The target is a rhodanese-like domain-containing protein from Pseudomonadota.

Target sequence: MTTIDTATLRDWQRRHREFTLVDTLPAETFTKGHLPGAINIVSDDILDEAPRRLPDRQATIVVYCTSEDCKRAGRAAERLARLGYTAVYHYVGGKKAWLAEGLTLEH

Starting minibinder: SSSQRSRIQFLDLFGGDILPEMSPDSPEARELVAELKETRSRLTPEQIAENAGLFAKVEAAIARVAAANQ

The predicted pose of the binder on its target:
């Protein structure tokens, strides 16, 4: 599983590189704040939701959750890989690393 | 500023939502308390006053951890 750090993720956003950013936390947590541009697919729902929500198995997908201590994103990445998604990246630092860099969440 | 907004968001999420749900005697909770205090130290008195409800919640969460580690 490939990881991605804050600097690279910011660079992708600045360059308008095509990727889908997935917040893997429960919907109520997503609503309280998420990384800019993220969609919400709860980690436990990946197997059911991903074929519909992420129709391109070759698309670049970045998954994240709260922090490096949160297991949801890693599990989501594993599930996506099992479904045949070929370009899944795990933003390990999540919301914690994002905020530590002075970046803000959106609602 | 972006830096100050992110500090408020960090305090809100980690001090207001995450810390209250953690085991207060855990090393992870003690580390988060240190991070919350450091982040709070970067805010002005005016910013603290503007967010009084949030800071009341965060201080209560910090106090719960402090009490557990006496």
């Amino acid at each position: 599983m490939t990881t991605i750090d804050t600097a690279t993720l910011r660079d992708w956003q600045r360059r308008h590189r095509e990727f889908t950013l997935v917040d893997t936390l429960p919907a109520e947590t997503f609503t309280k704040g998420h990384l800019p541009g993220a969609i919400n697919i709860v980690s436990d729902d990946i197997l059911d939701e991903a074929p519909r929500r992420l129709p391109d198995r070759q698309a670049t997908i970045v998954v994240y959750c709260t922090s490096e201590d949160c297991k949801r994103a890693g599990r989501a990445a594993e599930r996506l890989a099992r479904l045949g998604y070929t370009a899944v990246y795990h933003y390990v630092g999540g919301k914690k690393a994002w905020l530590a860099e002075g970046l803000t969440l959106e609602h | 500023s972006s830096s100050q907004r992110s500090r408020i968001q960090f305090l809100d999420l980690f001090g207001g939502d995450i810390l209250p749900e953690m085991s207060p005697d855990s090393p992870e909770a003690r580390e988060l308390v240190a991070e919350l205090k450091e982040t709070r130290s970067r805010l002005t008195p005016e910013q603290i006053a503007e967010n009084a409800g949030l800071f009341a919640k965060v201080e209560a969460a910090i106090a719960r951890v402090a009490a557990a580690n006496q």

Every structure and every change in binding described here is a computed prediction, not a measurement.

## Mutant 1

Q: Is changing the binder from S to R at position 2 and F to Y at position 10 predicted to strengthen or weaken binding?

A: It is predicted to weaken it. In the binder's first helix, S2 hydrogen-bonds to the backbone of target G102, whereas R2 sits near a like charge, target R10. Binder F10 packs against target K96 and L99, and the more polar Y10 keeps only L99. Either substitution could be responsible, and the starting sequence remains the working design.

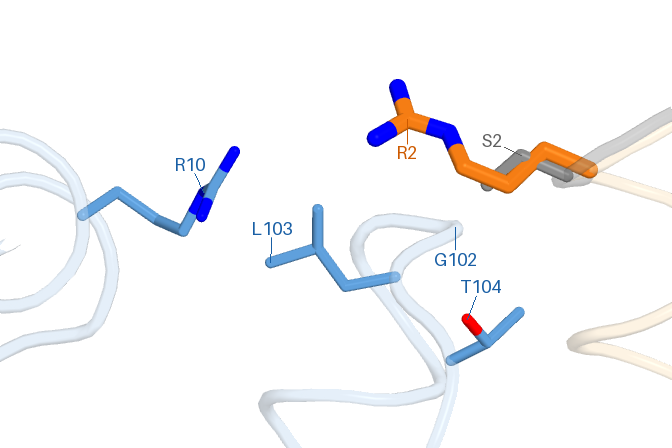
S to R at position 2, with the old side chain gray, the new one orange, and target R10, G102, L103 and T104 blue. Here and below, any dashes link polar atoms that lie close in one sampled model; the description keeps to bonds found in a majority of the models.

## Mutant 2

Q: L to W at position 13 and E to D at position 35: keep or toss?

A: Toss; predicted binding is far worse. Binder L13 rests against target K95, and E35, in the second helix, forms a salt bridge with target K96. The mutant cannot be placed reliably, so an oversized tryptophan or an aspartate with too little reach is only a guess at the cause.

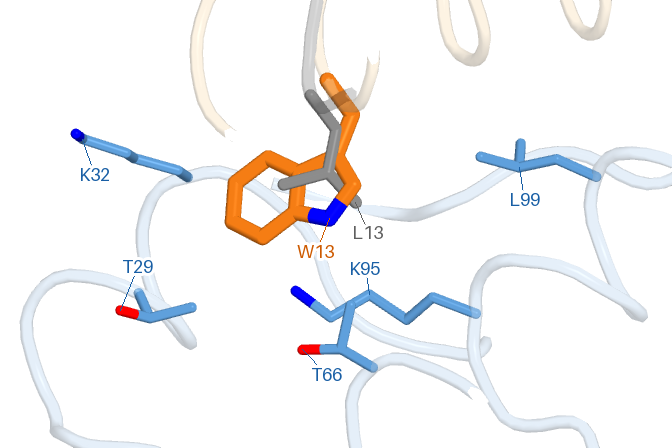
L to W at position 13, near target K32, T66, K95 and L99.

## Mutant 3

Q: Might R to S at position 5 and I to Q at position 18 be expected to give poorer binding?

A: Yes, much poorer binding is expected. Binder S5 loses the packing R5 has with target T104, and Q18 only grazes target L25 and T66, where I18 sits against T66. The binder shifts, breaking its hydrogen bonds from S2 and S6 and the contact between its Q9 and target T104. The original side chains may help hold it in register.

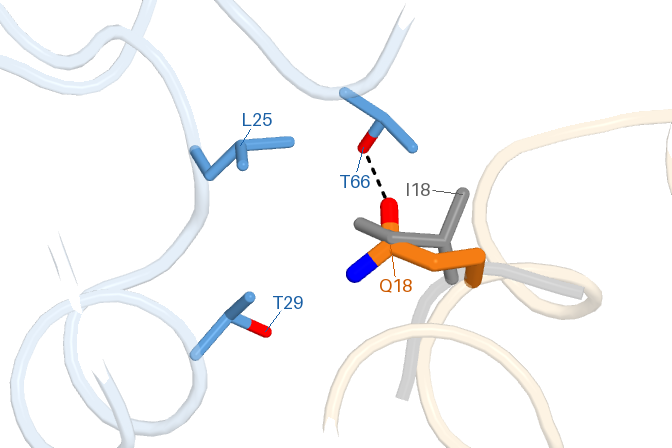
I to Q at position 18, near target L25, T29 and T66, with the old binder overlaid on the new pose.

## Mutant 4

Q: Could you tell me whether predicted affinity improves with S to Q at position 2, S to L at position 6, Q to K at position 9 and L to Y at position 13?

A: No, predicted affinity drops sharply, and no dependable pose emerges. In the working design, S2, S6 and Q9 hydrogen-bond to the target backbone at G102, L99 and L105, respectively. Leucine's side chain cannot make such a bond and may crowd the site, though no single substitution can be blamed.

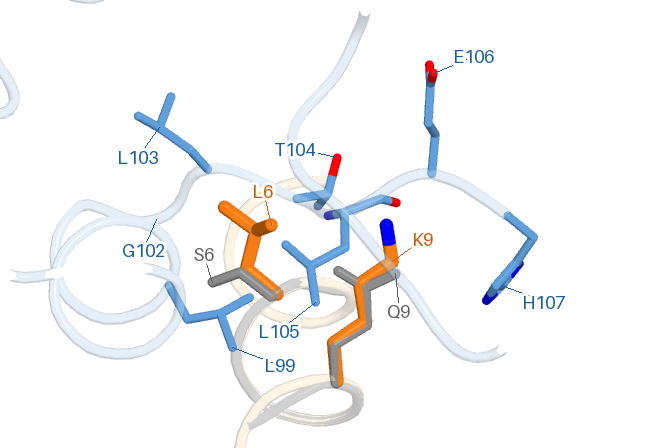
S to L at position 6 and Q to K at position 9, overlaid on the earlier pose beside target L99 and G102 through H107.

## Mutant 5

Q: Do Q to A at position 9, F to P at position 10, L to Y at position 13 and E to M at position 35 reduce predicted binding?

A: Yes, they reduce it greatly in the model. All four replace side chains that touch the target, and the new arrangement is uncertain. Proline may also distort the first helix, since it lacks the backbone hydrogen that helical bonding needs.

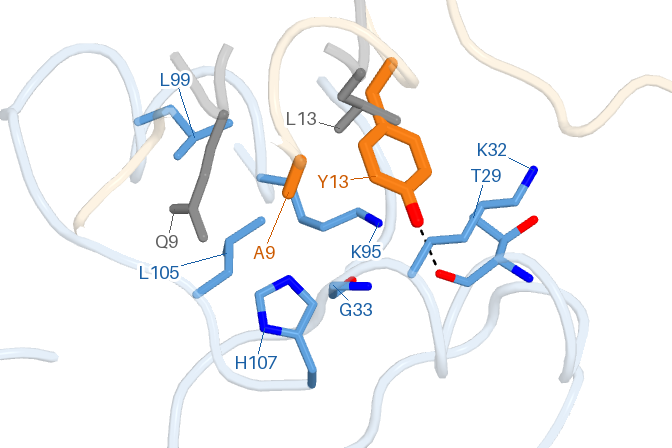
L to Y at position 13 and Q to A at position 9, near target K95, L99 and L105.

## Mutant 6

Q: Do R to Q at position 5 and E to I at position 35 compromise modelled recognition of the target?

A: Yes, recognition is predicted to suffer badly. Binder Q5 still lies against target T104, but uncharged I35 only brushes target K96, where E35 has a salt bridge. The binder's S2 and S6 hydrogen bonds also vanish, as does its salt bridge from D17 to target K32, suggesting a loosening across the interface.

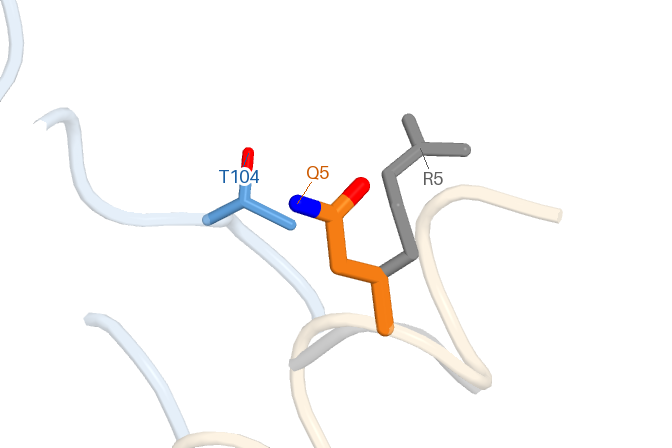
R to Q at position 5, beside target T104.

## Mutant 7

Q: Are S to D at position 6 and Q to D at position 9 predicted to strengthen or weaken binding?

A: They are predicted to weaken it severely, leaving no trustworthy pose. Both original side chains hydrogen-bond to the target backbone. Aspartate normally cannot donate a hydrogen bond and is costly to bury, which may make it a poor fit here.

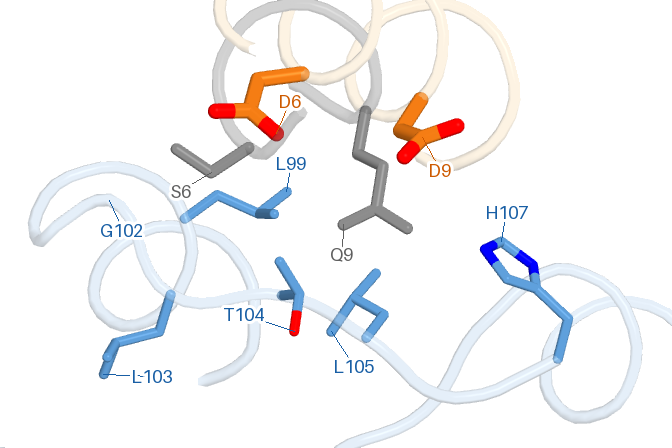
S to D at position 6 and Q to D at position 9, near target L99, G102, T104 and L105.

## Mutant 8

Q: R to M at position 5, S to N at position 6, L to A at position 13 and F to A at position 14: keep or toss?

A: Toss; computed binding is much worse. Binder L13 covers target K95, while F14 lies against target T66 and K96. The mutant's contacts are uncertain, but alanines would probably leave much of that surface bare.

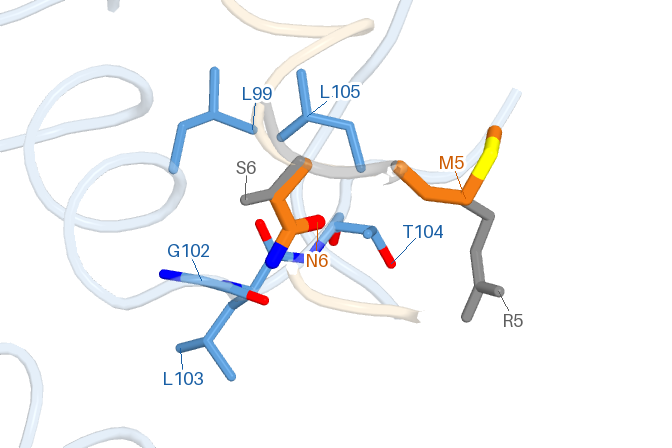
S to N at position 6 and R to M at position 5, overlaid on the earlier pose near target L99, G102 and T104.

## Mutant 9

Q: Might poorer binding be expected from S to G at position 3, L to N at position 13, F to A at position 14 and E to S at position 35?

A: Yes, it should be far poorer, and the model finds no convincing placement. Binder S3 only skims target G102, but glycine can destabilize a helix. The other substitutions remove two hydrophobic side chains and the charged partner of target K96, so several losses may add up.

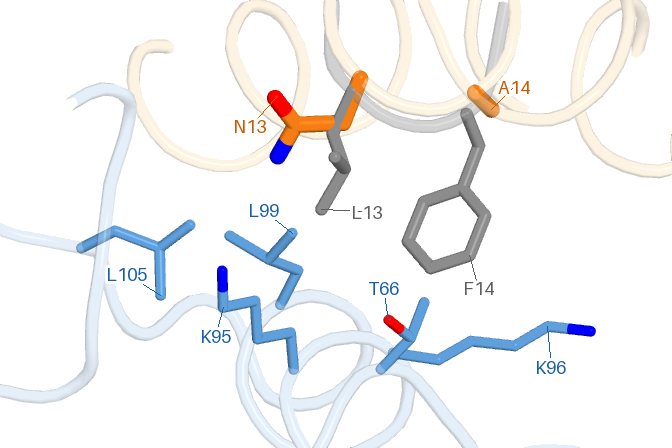
L to N at position 13 and F to A at position 14, overlaid on the earlier pose near target T66, K95 and K96.

## Mutant 10

Q: Can you say whether Q to M at position 9 and E to F at position 35 improve predicted affinity?

A: No, predicted affinity falls steeply. These nonpolar side chains cannot reproduce the hydrogen bond to target L105 or the salt bridge to target K96. That is a plausible cause, though there is no reliable pose to check it against.

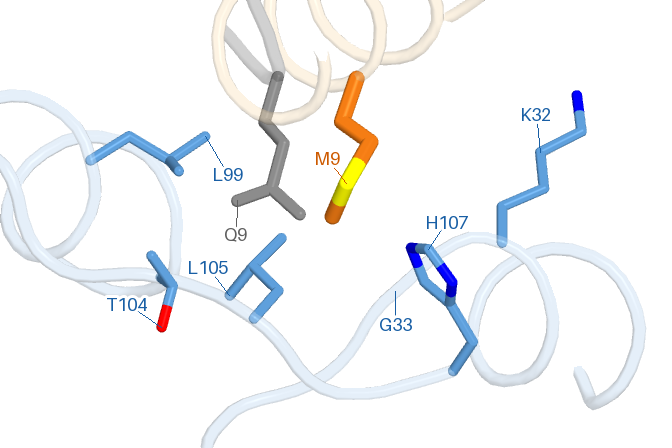
Q to M at position 9, near target L99, T104, L105 and H107.

## Mutant 11

Q: Do R to F at position 5 and F to Y at position 14 reduce modelled binding?

A: Yes, a large reduction is predicted, with the binder's placement unresolved. A rigid ring replaces the flexible arginine beside target T104, and a hydroxyl joins the ring facing target T66 and K96. Either might disturb the fit.

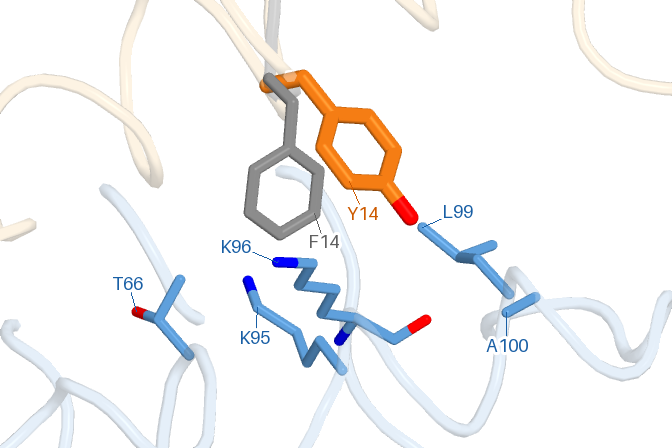
F to Y at position 14, near target T66, K95, K96 and L99.

## Mutant 12

Q: Do S to R at position 2, S to R at position 3, S to A at position 6 and F to M at position 10 compromise predicted recognition?

A: No, recognition is predicted to improve, and this becomes the working design. Binder R3 settles against target G102, which S3 hardly reaches. A6 gives up serine's hydrogen bond but nestles against target L99 and G102. Flexible M10 keeps target K96 and L99 and adds A100, while binder Q9 also gains contact with L99.

Together, these packing gains seem to outweigh losing the binder's D17 salt bridge and placing its R2 near target R10. R2 also appears in mutant 1, so it does not decide the outcome alone.

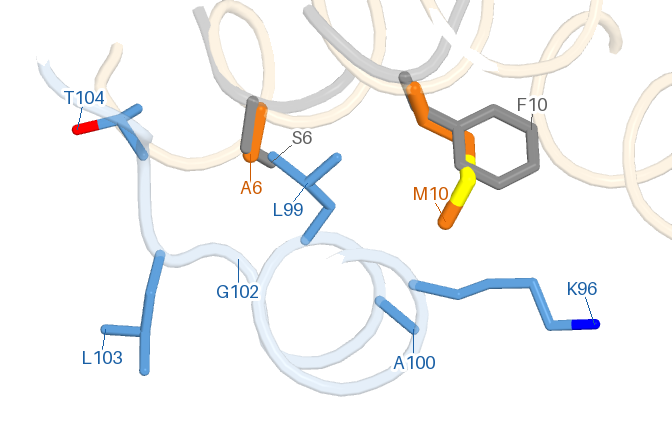
S to A at position 6 and F to M at position 10, near target K96, L99, A100 and G102.

## Mutant 13

Q: Are R to K at position 3 and F to Y at position 14 predicted to strengthen or weaken binding?

A: They are predicted to weaken it greatly. Binder K3 loses hold of target G102, Y14 keeps target K96 but loses T66, and M10 slips off K96. The binder's D17 salt bridge returns without rescuing it. Tyrosine at 14 is shared with mutant 11, suggesting that the hydroxyl is unwelcome, though neither mutant isolates it.

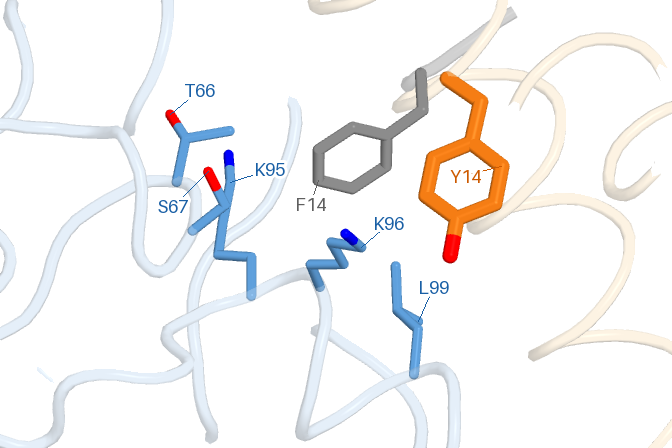
F to Y at position 14, near target T66, S67, K95, K96 and L99.

## Mutant 14

Q: R to K at position 42 and N to H at position 51: keep or toss?

A: Either; predicted binding is about the same. These positions, in the binder's second and third helices, make no lasting target contact before or after, which probably explains it. The working design stays as it is.

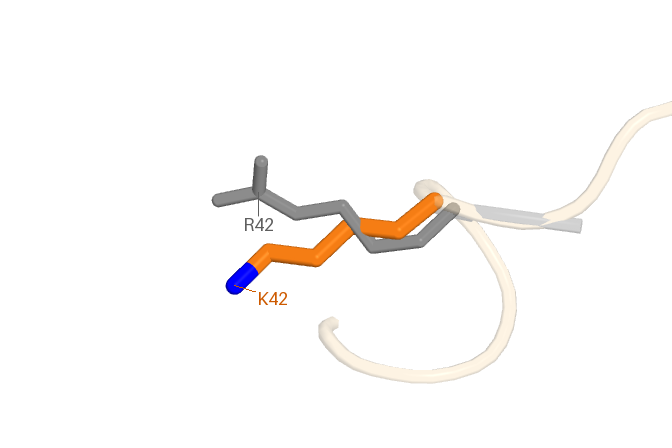
R to K at position 42, with no target residue near enough to show.

## Mutant 15

Q: Might R to E at position 5 and Q to E at position 9 be expected to give poorer binding?

A: Yes, far poorer binding is expected, and the contacts do not explain why. Binder position 5 grazes target T104 either way. E9 keeps all of glutamine's contacts and even adds a hydrogen bond to target H107. One possibility is that negative charge is costly against this loop.

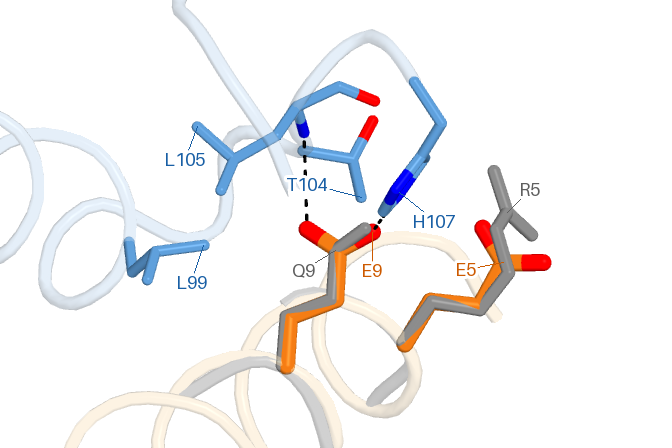
Q to E at position 9 and R to E at position 5, near target L99, T104, L105 and H107.

## Mutant 16

Q: Could you tell me whether E to R at position 31 and F to V at position 55 improve predicted affinity?

A: Yes, predicted affinity improves, and both substitutions join the working design. In the binder's second helix, E31 has no stable target partner, while R31 forms a salt bridge with target D69. Position 55, in the third helix, has no steady contact either way. Reversing the charge beside an acidic loop is the likelier explanation, though an indirect effect of valine is possible.

Elsewhere, binder R2 gains packing with target L103, and F14 with target L99. In exchange, binder A6 leaves L99, E35 loses its salt bridge, and E28 approaches the like charge of target D69.

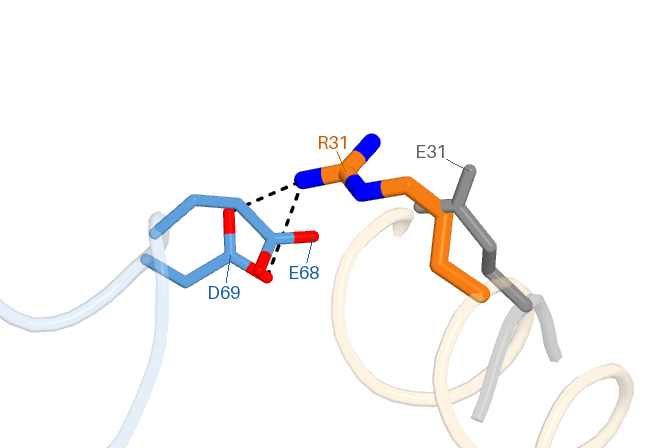
E to R at position 31, beside target E68 and D69.

## What this target wants

Mutant 16 is the best design overall, with a confidently modelled interface and far better predicted binding than the start. It carries the four substitutions of mutant 12 plus its own two.

Final sequence: SRRQRARIQMLDLFGGDILPEMSPDSPEARRLVAELKETRSRLTPEQIAENAGLVAKVEAAIARVAAANQ

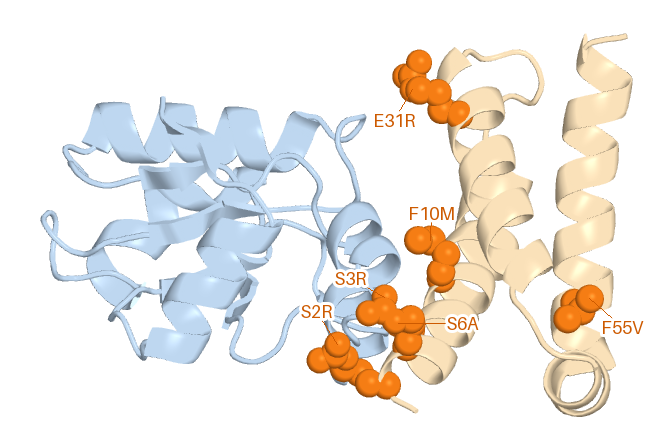
The final complex, with the target pale blue, the binder pale orange and side chains that differ from the start as orange spheres.

The predictions favor a first helix that lies along target K95 to A100 and the loop from G102 to L105. On the binder, that means arginine at 3 and a small residue at 6 against target G102, and glutamine at 9 bonding to the backbone of target L105. Hydrophobic side chains fill out the site, with methionine at 10 over target K96, L99 and A100, and phenylalanine at 14 against target T66, K95, K96 and L99.

On the second helix, they favor a positive side chain at 31 facing target D69. Glutamate at 35 is worth keeping beside target K96, since every mutant replacing it fares far worse, although its salt bridge appears dispensable.

The predictions argue against tyrosine at 10 or 14, proline within the first helix, acidic residues at 5, 6 and 9, and replacing binder L13 or I18, even though those two are not among the final contacts. Because the substitutions all come in groups, each preference for a single position remains an inference.